Student: A phenylalanine on one of the target's helices sits against both the second and third helices of the binder. It belongs to an ATP-binding cassette domain-containing protein from Pseudomonadota, and the binder is a 69-residue minibinder.

The target sequence is: MWLDLQVQRGLQGAGQDFVLDVSLQCTQRQVVLFGPSGAGKSLTLKAVAGLLRPGQGHVRLQGQTLFDAATGVDLPPQRRRLGYVFQDYALFPHLSVRQNVAFGLEKGWLNPRIGQRFDAVEQWLHAFRIDTVGDLLPSQVSGGQRQRTALARALVTQPQALLLDEPFSALDHDLRQHLRQELEAVLDGAGIPLLLISHDPNDIEIFGGQIACIENGRLTSPPGSRQRPTRQPRLLPSLVSSPTSPGLEGKSNYQSVGDSESPKPRYICPRAAQMGDDPGA

The starting design is: GLSEEDLKIMKKVKKEVREIVEEYNGELDHQSLIEITYDVAKKYSDDPDVKNLITMEVVIDIIKEQRKR

Computed backbone of the complex, before any changes:
């Protein structure tokens, strides 16, 4: 068990009462928190990262207490040694790919010097296959390459775990599957645990070593939520054949213009029905 | 380019982020500061390019302020 979280927090706004009440023990290296928009997925990640203070409960990472309301322990985010990446990553538009990754190093900065190289940065650029574009600006690379840059920036700090908030939803369909497989392989090779929030069943297929479903601020997991579904045979090769348009500004439907009908993937999580049209965020 | 409206949003974002940074006694690392700032910027704009630029400008300004302390 690498993450033990029990967090309770009442939230009030605009005449709505919302109660976050989540108890989750992450025992597999890759865990998906699955549910509709507004269910508390992002709030749960923020509580783990130290970006939202719970009213009650605790957060323990690798046996270390990060937060405990009863004892008053509340480590600030920078001492938790977690990587947290949102759906809509932010990159410095005037810094190169390499400079953006190097910015994750606390000592690196206002600007890492042009041409300066750090071993950890170069290792992550290579792992994500963006080393050949390291000197290009974000506007000069693909949306998938910008996403890999943001992931590398979070990972260069050598976090104990990675927290991802719907990291693939802004990318077109074909790029999503390729990046999922690449990220899974990179994190598995590095031995970095992952908690991923998602509303997309395809994320469960790749990352769903353990699945927890959330709705209305509470886990709705049936007793079998920790079991992986029967493994589907991979008889249909998934090829990354489309150069992707950037996943920004609606370019995501660029590839889907010629796509009249996609067969739906086989359903994996029985409690994830009808996540609606809401992406998590 | 940011519009005049986007510059007003940037001021609001910077104020909120500065308050959050004070809550953590100015001890946020760069990646955490990016994450917090972007989360605040989401409240005021849905345009990814505006959110990204506001985030990065505010992060730079906050880091400069932190280094003077």

Tutor: That residue is the target's Phe103. All the structures and binding effects we discuss are computed, and none is measured.

Student: The first step changes the binder's Arg67 to Lys, near the end of helix 3. What happens?

Tutor: Predicted binding stays about the same. Arginine lies against the target's Trp109, whereas lysine finds no lasting partner and the binder shifts its pose. That contact seems dispensable, and the starting design remains the running best.

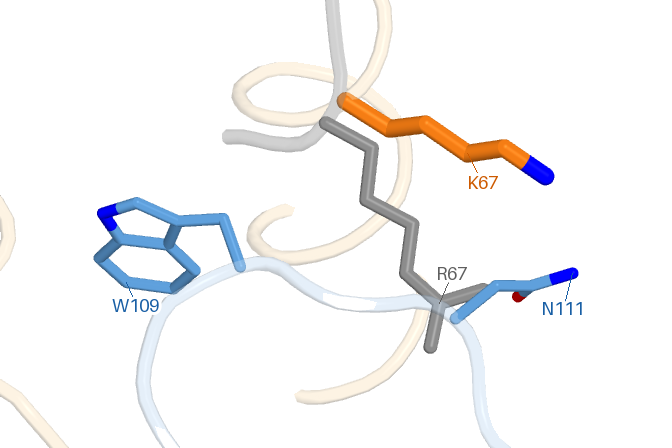
Arg67 to Lys near the target's Trp109 and Asn111, with the old binder laid onto the new pose, the old side chain gray, the new one orange and target residues blue. In every panel, a dashed line is a polar contact in that particular model; the text counts only contacts that most of the models share.

Student: What about Tyr38 to Glu, in binder helix 2?

Tutor: It makes little difference to predicted binding and is not kept. Tyrosine rests on the target's Phe86 and Ala90. Glutamate hydrogen-bonds to the Ala90 backbone but brings its negative charge close to Asp88. Elsewhere, the binder's Ser32 gains a bond to the target's Tyr84, and its Glu35 switches from the backbone of Tyr84 to that of Phe86. Gains and costs may cancel.

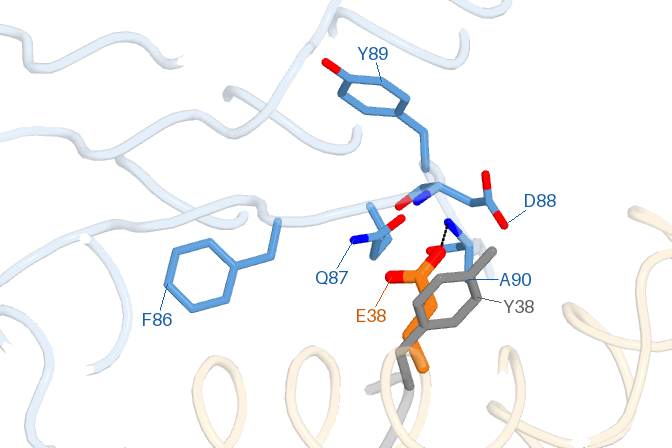
Tyr38 to Glu, with the target's loop from Phe86 to Ala90.

Student: And Asn52 to Trp, in binder helix 3?

Tutor: That is predicted to impair binding, so it is dropped. Asparagine touches the target's Ala90 and hydrogen-bonds to the Leu91 backbone. The variant has no reliable placement, so I can only infer that tryptophan is too bulky beside this loop.

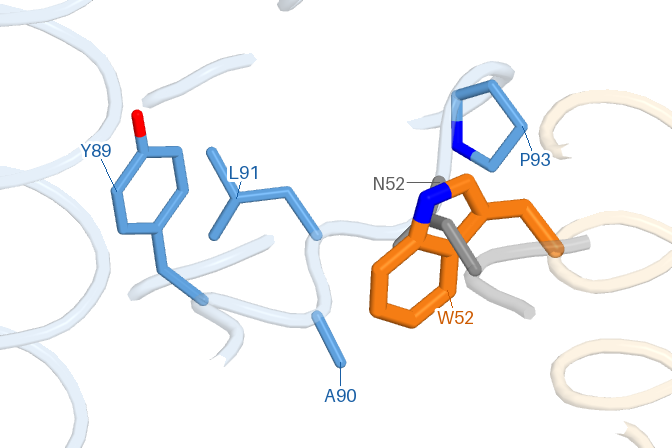
Asn52 to Trp beside the target's Ala90, Leu91 and Pro93.

Student: How does Ile34 to Asp fare, in binder helix 2?

Tutor: It is predicted to impair binding. Isoleucine sits against the target's Phe103 and Arg153, while the variant cannot be positioned with confidence. Aspartate might seem a partner for arginine, but losing nonpolar contact and burying a charge probably cost more.

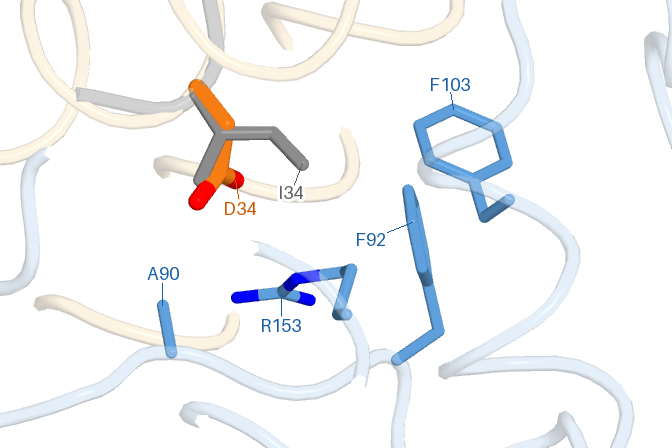
Ile34 to Asp, laid onto the earlier design's pose, with the target's Phe92, Phe103 and Arg153.

Student: And the opposite charge, Ile34 to Lys?

Tutor: This too is predicted to impair binding, again without a dependable pose. Since both charges fare poorly, the likely need is a hydrophobic side chain against Phe103. Ile34 stays.

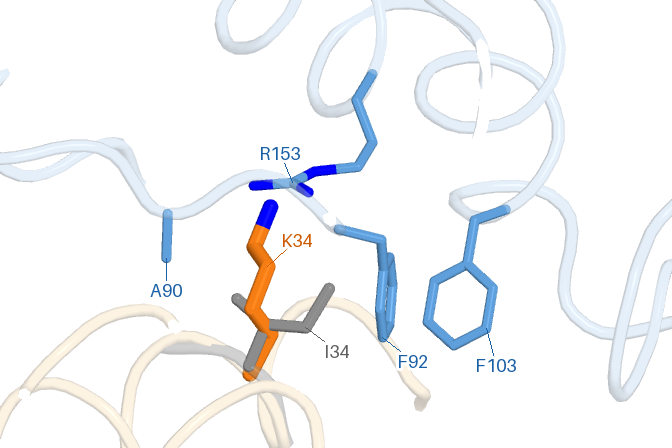
Ile34 to Lys, laid onto the earlier design's pose, with the target's Phe92, Phe103 and Arg153.

Student: What comes of Gln31 to Leu, in the same helix?

Tutor: The change is predicted to improve binding and becomes the running best. Glutamine hydrogen-bonds to the target's Arg153 and touches Ala154. Leucine keeps only the Ala154 contact, and the binder's Glu35 also loses its bond to the target's Tyr84 backbone. Hydrogen bonds at an interface must repay the loss of bonds to water, so a nonpolar side chain may simply suit this spot better.

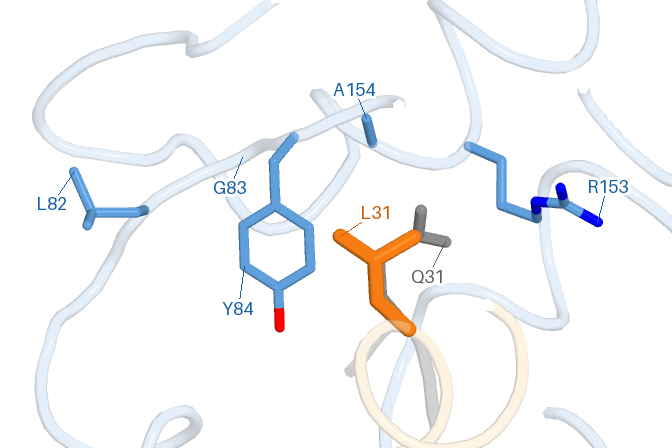
Gln31 to Leu among the target's Tyr84, Arg153 and Ala154.

Student: With Leu31 carried forward, what does His30 to Asn do next door?

Tutor: Predicted binding is essentially unchanged, so histidine stays. Both side chains touch the target's Phe103 and Glu106 and hydrogen-bond to the Phe103 backbone. Asparagine adds a bond to the Glu106 backbone without evident benefit. Either polar group appears adequate.

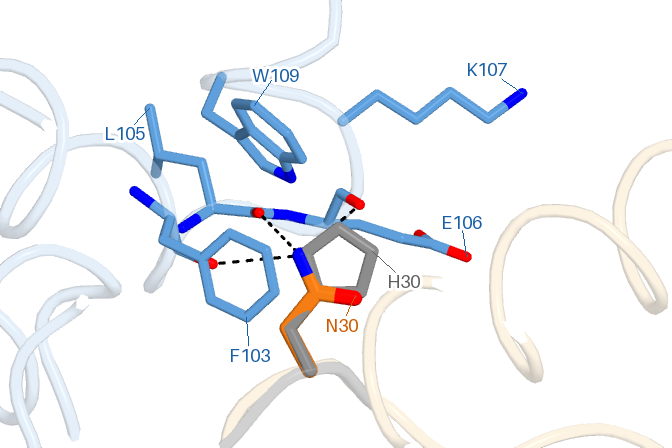
His30 to Asn beside the target's Phe103, Leu105 and Glu106.

Student: What about the binder's Tyr38 to Lys?

Tutor: The swap is predicted to impair binding and is set aside. In the running best, tyrosine lies on the target's Asp88 and Ala90. Lysine still touches Asp88 and hydrogen-bonds to the backbones of Phe86, Gln87 and Asp88, but leaves Ala90. Those bonds may not repay confining a flexible, charged side chain. A nearby acid does not guarantee that a positive charge helps.

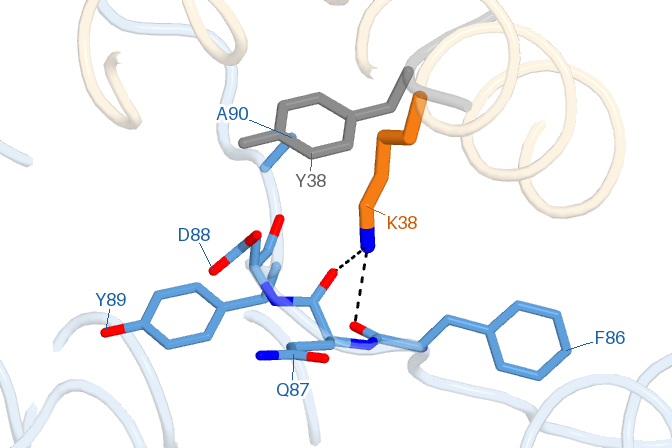
Tyr38 to Lys, with the target's loop from Phe86 to Ala90.

Student: And Asp29 to Glu, in the binder loop before helix 2?

Tutor: It is predicted to impair binding, so aspartate stays. Both acids touch the target's Gln78, and the binder's Tyr38 even gains a hydrogen bond to the target's Asp88. The contacts do not explain this result.

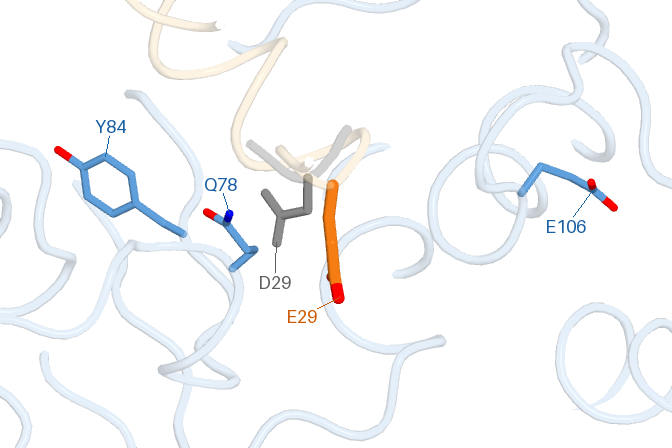
Asp29 to Glu, with the target's Gln78, Tyr84 and Glu106.

Student: In that same loop, how does Glu27 to Gln do?

Tutor: Predicted binding holds about level, and the running best stands. Either residue hydrogen-bonds through its own backbone to the target's Gln78, which may be why the side chain's charge matters little.

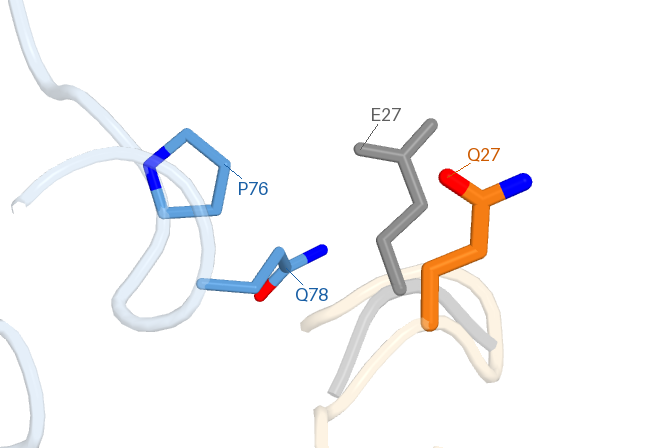
Glu27 to Gln near the target's Pro76 and Gln78.

Student: And the shorter amide, Glu27 to Asn?

Tutor: Again the prediction hardly moves, and glutamate stays. The bond to Gln78 gives way to contact with the target's Pro76. Meanwhile the binder's Ile34 reaches the target's Phe86, and its Tyr38 bonds to Asp88. Position 27 looks tolerant.

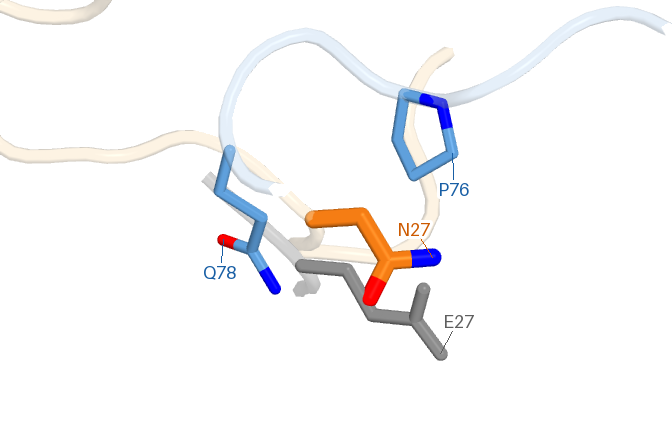
Glu27 to Asn near the target's Pro76 and Gln78.

Student: What does the binder's Tyr38 to His do?

Tutor: It is roughly neutral for predicted binding and is not adopted. Histidine keeps contact with the target's Asp88, bonds to its backbone and trades Ala90 for Phe86. Since glutamate is tolerated too, a ring seems optional here.

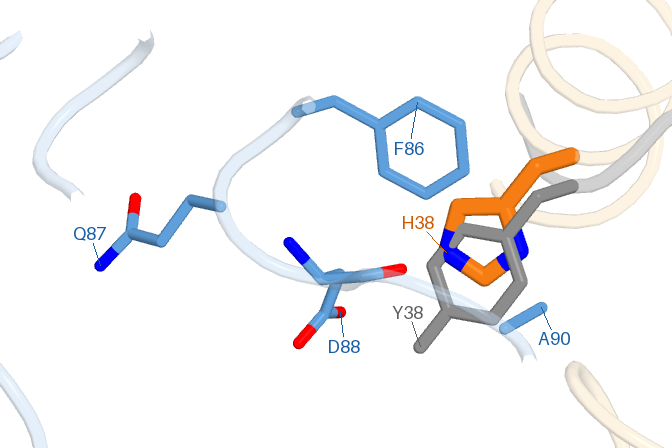
Tyr38 to His beside the target's Phe86, Asp88 and Ala90.

Student: What about Met56 to Glu, in binder helix 3?

Tutor: This is predicted to improve binding by a large margin, making it the running best. Methionine lies on the target's Ala90, Leu91 and Phe92. Glutamate sits further along that loop, against Phe92, Pro93 and His94, and hydrogen-bonds to both the backbone and side chain of His94. The binder's Asn52 gives up its Leu91 bond and joins Leu53 against the target's Pro93, while Tyr38 bonds to Asp88. The likely lesson is that a charged group pays off when it has well-placed partners, perhaps helped here by the new packing around it.

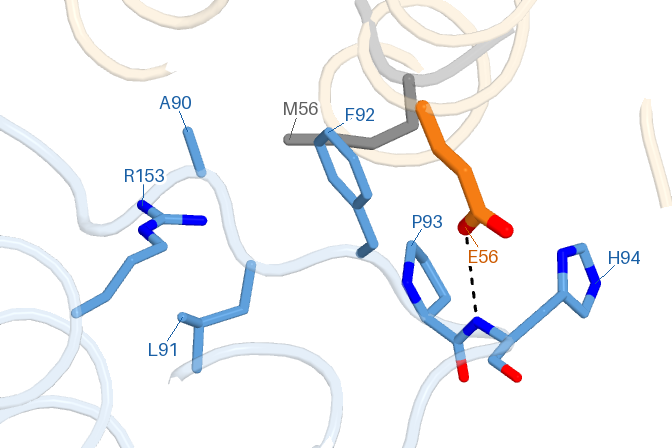
Met56 to Glu, with the target's loop from Ala90 to His94 and Arg153.

Student: With Leu31 and Glu56 in place, what does Ile60 to Phe do in helix 3?

Tutor: Binding is predicted to be much the same, so isoleucine stays. It touches the target's Phe103, whereas the larger ring also reaches Phe92, Leu95, Pro112 and Arg113. There is apparently room, but broader contact brings no clear gain.

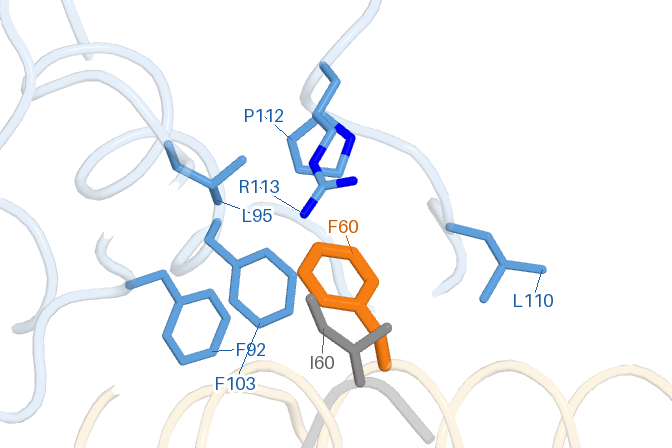
Ile60 to Phe among the target's Phe92, Leu95, Phe103, Pro112 and Arg113.

Student: And the binder's Arg67 to Lys, on this background?

Tutor: Once more, predicted binding scarcely differs, and arginine is retained. It lies against the target's Trp109, which lysine only grazes, again suggesting a minor contact.

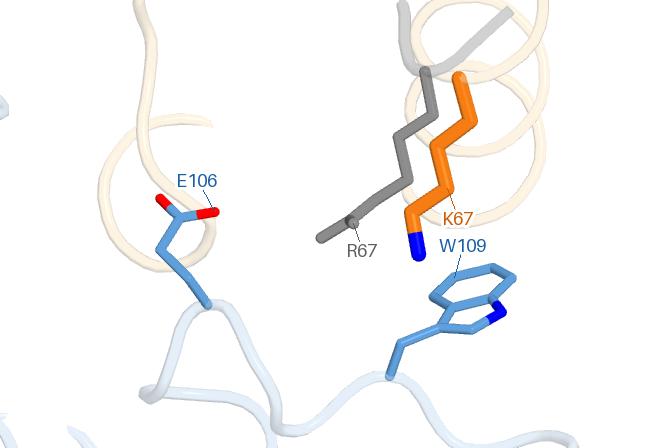
Arg67 to Lys near the target's Glu106 and Trp109.

Student: Which design comes out best overall?

Tutor: The one carrying Gln31 to Leu and Met56 to Glu. It is predicted to bind far better than the start, with a confidently modelled interface.

Its sequence is: GLSEEDLKIMKKVKKEVREIVEEYNGELDHLSLIEITYDVAKKYSDDPDVKNLITEEVVIDIIKEQRKR

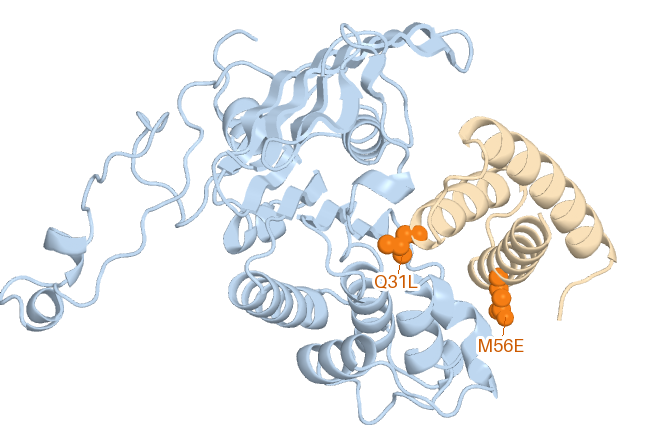
The whole final complex, with the target pale blue, the binder pale orange and the side chains that differ from the start as orange spheres.

Student: So what does this target want from a binder?

Tutor: The predictions favor a nonpolar center with well-matched polar groups around it. The binder's Ile34, Val59, Ile60 and Ile63 gather on the target's Phe103, with Ile34 and Val59 also meeting Phe92. Position 31 favors leucine over glutamine, ending up against the target's Tyr84, Arg153 and Ala154. The largest predicted gain comes from glutamate at 56, bonded to the target's His94.

Salt bridges join binder Asp39 to target Lys46 and binder Lys51 to target Asp88, though no step tests them. Position 30 accepts histidine or asparagine against the Phe103 backbone, and positions 27, 60 and 67 tolerate the substitutions tried. The predictions argue against either charge at 34, tryptophan at 52, lysine at 38 and glutamate at 29.